# Changing a nanobody against a Cryptosporangium anti-anti-sigma factor

The target is an anti-anti-sigma factor from Cryptosporangium.

Target sequence: MDDVSAAAVTGPVQWVRSDQLLLVWVRGAVDPAQADLLEQVVEVAAPDDRIVLDLTAVTFFGSAGLKFLATLGRRVDRPVVISGLPDFVRTVLVRTGMHALVSLPTR

Starting nanobody, numbered sequentially: EVQLVESGGGLVQPGGSLRLSCAASGGTSDIDIRGWFRQAPGKEREFVAAIDADDGSTAYADSVKGRFTISADNSKNTAYLQMNSLKPEDTAVYYCAKLETGYPWDWGQGTLVTVSS

Backbone model:
């Protein structure tokens, strides 16, 4: 059964899902103002999905972003793969131990 | 590191078909997601299709669903994009991409697809 919901929208959180592959791009500040959009991603994720998350264009990453990653990482059986990661976000993830829930790029 | 070589681009009439190939060399095998992106003149690069080479799961942009099919042949370390029912708006440089555990997306150099009557 195809439960596709392709939401390649303009805006700070874009995603595409088909089959068991969910690709997500986040841009700009990840703060409470984006909580509803991040929740939409969590809601469409299924336990057996392969999730790829691109944070290349993120400019701020606070507690809302950490909550998003923790919730998403616990939702799925396979580690969330981070395909783009600014240095300052990497620092936050490592310092908070979040690397245990996601797969970080080595550079 | 991983190197990616696209081939199969060219000029085709509207309604025609092309098959793009993306041969990869190097890399690990923990996570192997292959993708295609495209960039038309004056536009940002946009997602076209992706496949998880491990379980065959796919994702497509709405604009290509039902017309394009991504596949992977692990024995040849090659991903393919079958493009059917081509339209002038599909004209772009097509880039293949590969994602592995611990690495960002790797990109090919691109192959031009022109759809024009």

All structures here are modelled, and every effect on binding is predicted from them rather than measured.

## L99M/P104M

In the binder's CDR3, L99 rests against target V52 and S83, while P104 grazes target S83, P105 and R107. Does this variant gain or lose predicted affinity?

It loses affinity, so the starting design remains the parent. M99 keeps leucine's partners and M104 slips off S83, but neither change can be blamed alone.

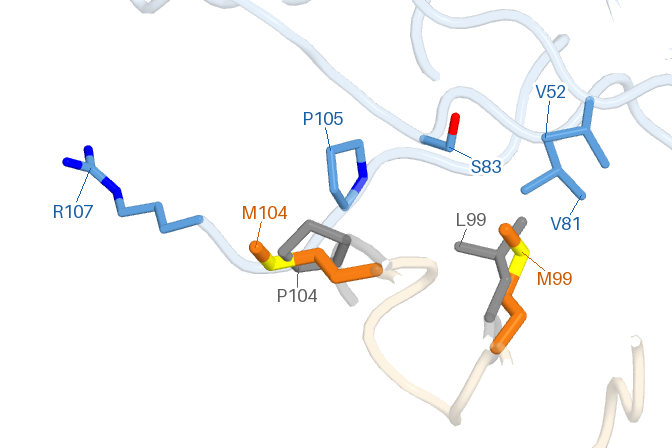
L99M/P104M near target V52, S83 and P105, with old side chains gray, new ones orange and target residues blue. These views use one predicted model apiece and draw its polar contacts as dashes; the discussion ignores those that don't recur across predictions.

## D55A/A59G/L99F/Y103F

In CDR2, D55 forms a salt bridge with target R78, and A59 meets target L21. In CDR3, L99 contacts target V52 and S83, and Y103 brushes target P105 and T106. What verdict would you give?

Very unfavourable; predicted binding plunges, and no reliable pose emerges. Losing the salt bridge may contribute.

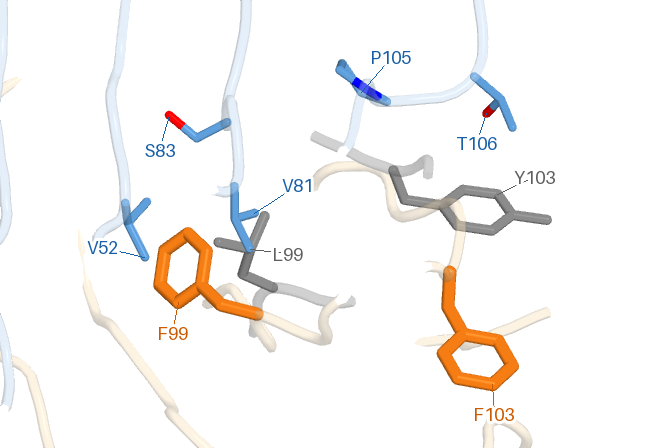
L99F and Y103F beside target V52, S83, P105 and T106.

## S57I/G102D

CDR2's S57 lies against target Q20, and CDR3's G102 hydrogen-bonds through its backbone to target T106. Does this pair sacrifice binding strength?

Yes, a great deal in the prediction, and the binder's placement becomes uncertain. Either site may lack room for a larger residue.

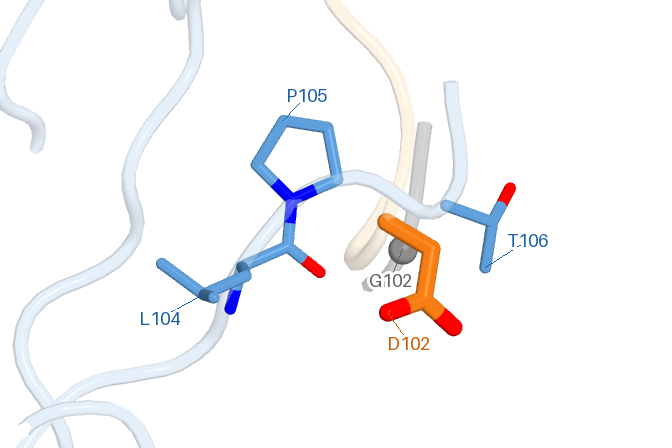
G102D laid onto the parent's pose, near target L104, P105 and T106.

## L99V

This change shortens the side chain facing target V52 and S83. Which word fits its predicted binding, stronger or weaker?

Neither; it is about equal, and the parent stays. V99 keeps S83 but loses V52, suggesting that contact is dispensable here.

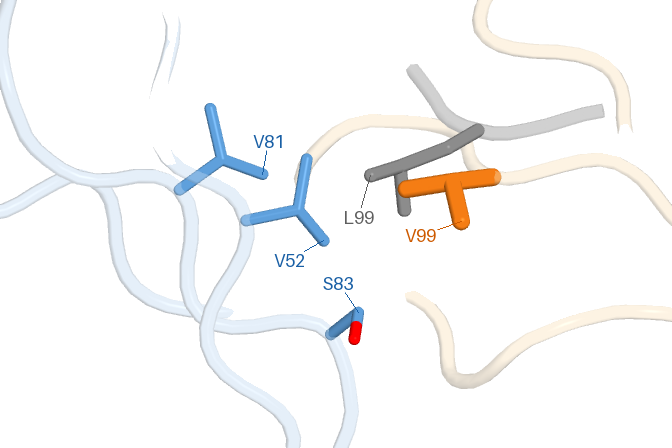
L99V beside target V52, V81 and S83.

## A50S/D52E/T101K/Y103L

In CDR2, A50 skims target L21 and L23, and D52 forms a salt bridge with target R50. In CDR3, T101 grazes target S103, and Y103 target P105 and T106. Are these changes a help, a hindrance or neither?

A severe predicted hindrance, leaving no dependable pose. The longer glutamate might misalign the salt bridge, though the other changes obscure the cause.

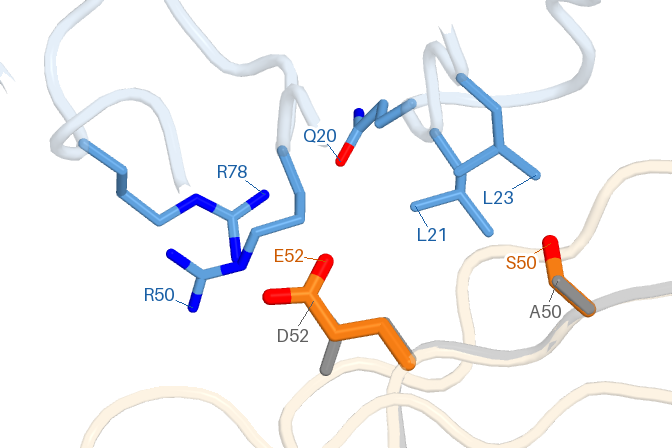
D52E and A50S laid onto the parent's pose, near target L21, L23 and R50.

## T101Y

Binder T101 only just reaches target S103. Does tyrosine strengthen binding?

No, predicted binding stays about the same, and the change is dropped. Y101 sits more fully against S103, apparently to little benefit.

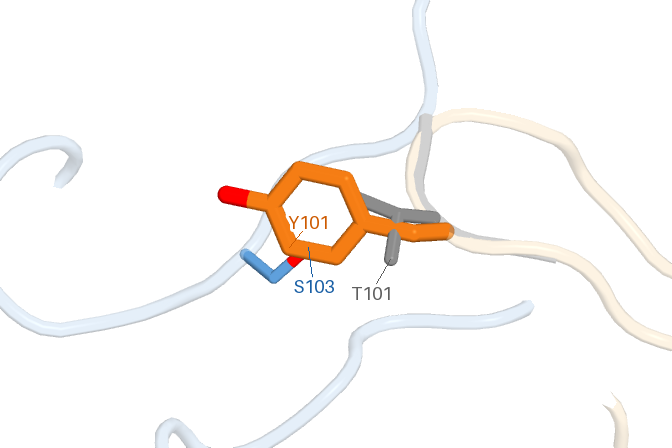
T101Y beside target S103.

## S57V

Valine replaces the small, polar serine lying against target Q20. Is affinity gained or lost?

Predicted affinity falls sharply, and the model cannot place the binder confidently. The site probably needs serine's small size or its hydroxyl, which would also fit the variant containing S57I.

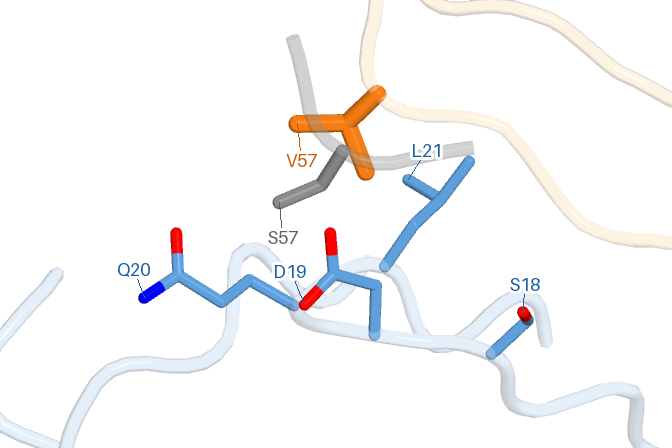
S57V beside target D19, Q20 and L21.

## A59N

Binder A59 sets its methyl group against target L21. What is your verdict on asparagine?

Strongly unfavourable; computed binding collapses, with no settled pose. A larger, polar group plausibly fits badly against this leucine.

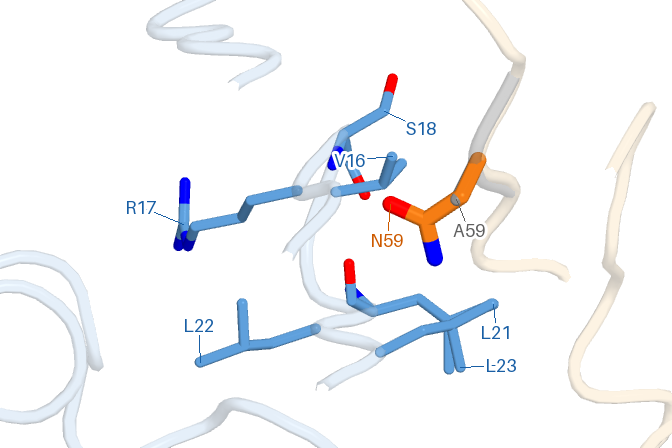
A59N laid onto the parent's pose, near target V16, L21 and L23.

## A53V/Y103R

CDR2's A53 has no lasting target contact, while Y103 lightly touches target P105 and T106. Do these changes cost binding strength?

No, predicted strength improves, and this variant becomes the parent. V53 still lacks a steady partner, and R103 adds only a faint touch on target S83, so the contacts leave the gain unexplained.

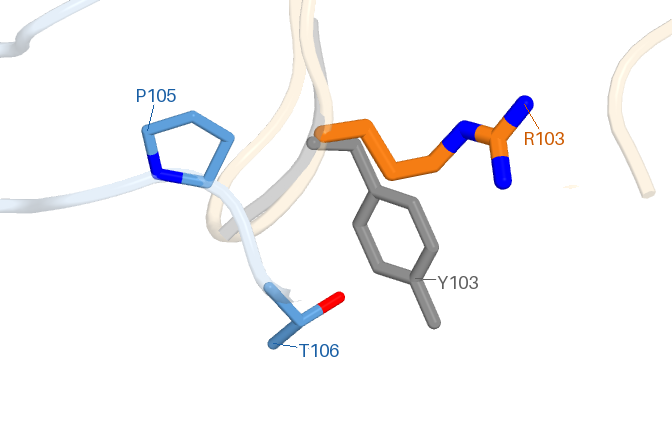
Y103R beside target P105 and T106.

## T101Y on the A53V/Y103R parent

Binder T101 still grazes target S103. With tyrosine there, would you pick stronger or weaker?

Weaker, in the prediction, so threonine stays. Y101 leans on S103 just as before, which does not explain the difference. Its effect seems to depend on the rest of the binder, perhaps nearby R103.

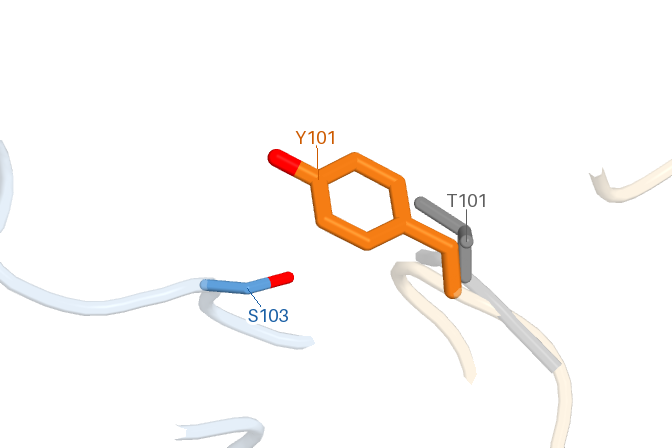
T101Y next to target S103.

## A59E

Glutamate replaces the alanine resting on target L21. Would you call that a help, a hindrance or neither?

A major hindrance to modelled binding, with no trustworthy pose. As with asparagine, a bigger, water-loving side chain probably suits this hydrophobic spot poorly.

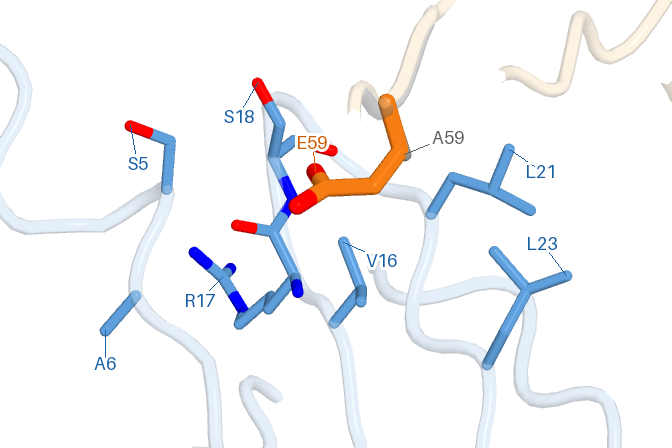
A59E laid onto the parent's pose, near target V16, L21 and L23.

## P104N

Binder P104 brushes target S83 and P105. Does asparagine tighten binding?

No, predicted binding is roughly level, and the parent stands. N104 settles against P105, but binder K65 loses its hydrogen bond to target S5, possibly offsetting any benefit.

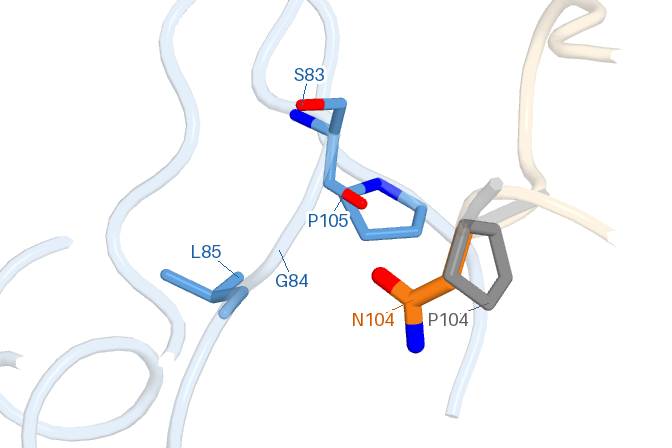
P104N beside target S83 and P105.

## D55F/T58L/L99D/G102Q

Binder D55 now only skims target Q20 and R78, and L99 contacts target V52 and S83. Binder T58 and G102 hydrogen-bond to target D19 and T106 respectively. Does affinity rise or fall?

Predicted affinity falls steeply, and the pose is unresolved. Disturbed hydrogen bonds or a charge beside hydrophobic V52 could be responsible.

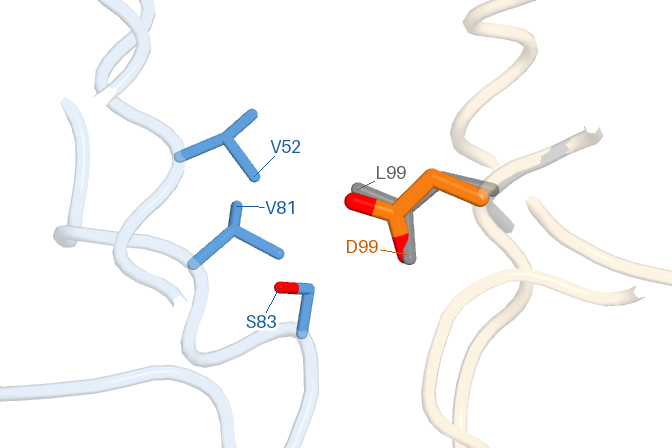
L99D laid onto the parent's pose, near target V52, V81 and S83.

## S57G/T58G/A59V/L99I

Binder S57, T58 and A59 engage target Q20, D19 and L21 respectively, while L99 meets target V52 and S83. How would you judge this variant?

Very unfavourable; predicted binding is far lower, without a convincing pose. The glycines may loosen CDR2, or valine may crowd L21.

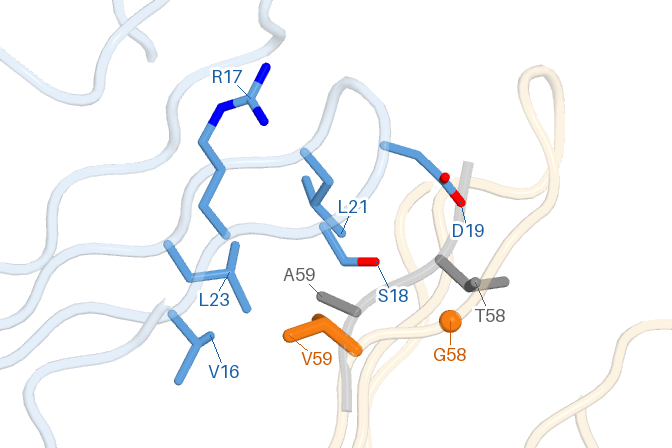
A59V and T58G beside target S18, D19 and L21.

## I33K/P104H

CDR1's I33 lies against target R50, and binder P104 grazes target S83 and P105. Is binding strength sacrificed?

Yes, the predicted loss is large, and no clear placement remains. Lysine may be repelled by R50, although the histidine cannot be excluded.

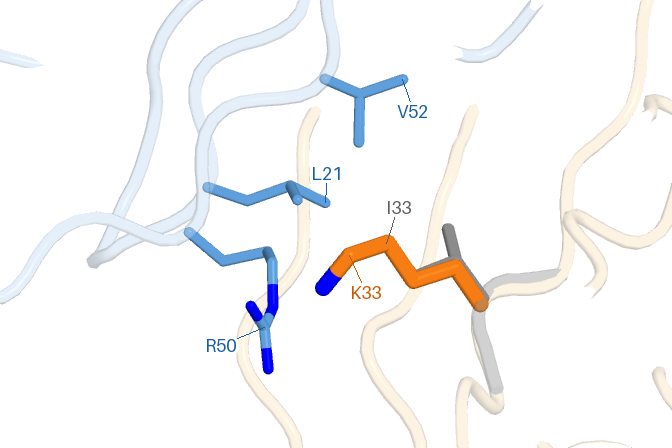
I33K laid onto the parent's pose, near target L21, R50 and V52.

## T58S/T101E

Binder T58 hydrogen-bonds to target D19 through both backbone and side chain, and T101 skims target S103. Stronger or weaker?

Neither; computed binding is about equal, so the parent is kept. S58 makes backbone hydrogen bonds to target S18 and D19, while the side-chain bond disappears, as does binder K65's bond to target S5. These shifts may roughly balance.

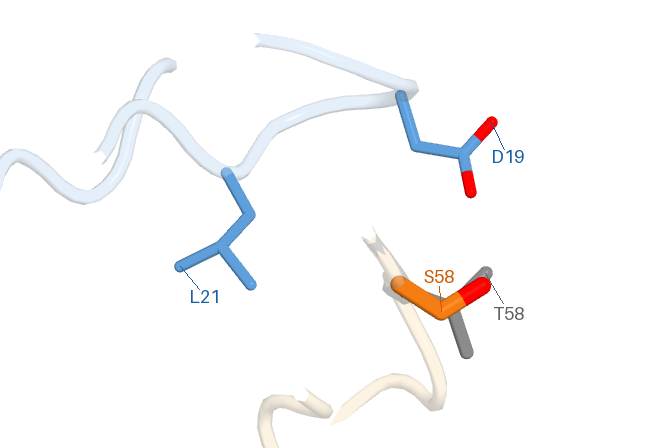
T58S beside target D19 and L21.

## P104K

Lysine replaces the proline that brushes target S83 and P105. Does it help, hinder or do neither?

It helps predicted binding and is carried forward. K104 rests against P105, while binder I31 loses contact with target R50. Lysine's long chain may suit the proline ring, but asparagine reaches it too without a gain, so contact alone is no explanation.

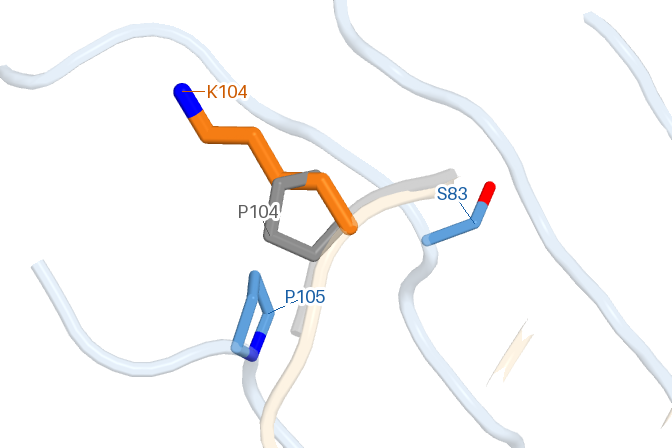
P104K beside target S83 and P105.

## D30Y/I33V/L99V/T101Y

In this parent, CDR1's D30 and CDR3's T101 lack steady target contacts. Binder I33 meets target R50, and L99 target V52 and S83. Do these changes strengthen binding?

Yes, predicted binding strengthens, and all are kept. On the target, Y30 grazes P79, V33 contacts R50 and V52, V99 retains V52 and S83, and Y101 lies against P79 and S103.

Binder I31 regains target R50, and T58 adds a backbone hydrogen bond to target S18. Binder G102 gains a bond to target S103 while keeping only its backbone pairing with target T106. The loops may fit better together, but no single change earns the credit.

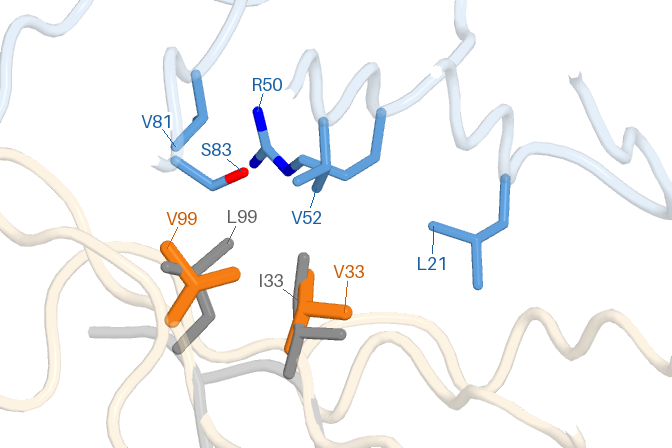
L99V and I33V beside target R50, V52 and S83.

## The resulting design and what the target wants

The best design carries D30Y/I33V/A53V/L99V/T101Y/Y103R/P104K. Its interface is confidently modelled, and its predicted binding is far better than the starting nanobody's.

Final sequence: EVQLVESGGGLVQPGGSLRLSCAASGGTSYIDVRGWFRQAPGKEREFVAAIDVDDGSTAYADSVKGRFTISADNSKNTAYLQMNSLKPEDTAVYYCAKVEYGRKWDWGQGTLVTVSS

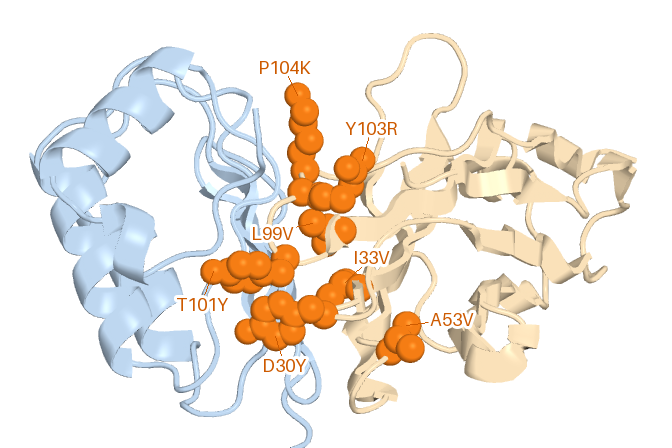
The final complex, with the target pale blue, the binder pale orange and changed side chains as orange spheres.

The predictions favour conserving CDR2's contacts: serine at 57 against target Q20, threonine or serine at 58 by target D19, and alanine at 59. Acidic D52 and D55 meet the target's basic patch at R50 and R78.

The favoured design sets aromatic F37, F47 and W105 across the target's hydrophobic strands, including L23, W25 and V52. Aliphatic residues at 33 and 99 also meet target V52, and G102 pairs with the backbone of target T106. Lysine is favoured at 104, whereas V53, R103, Y30, V33, V99 and Y101 appear in gains only as combinations.

The predictions argue against valine at 57 and larger polar residues at 59. Less certainly, since these changes come in groups, they also discourage charges at 33 or 99 and any replacement of G102.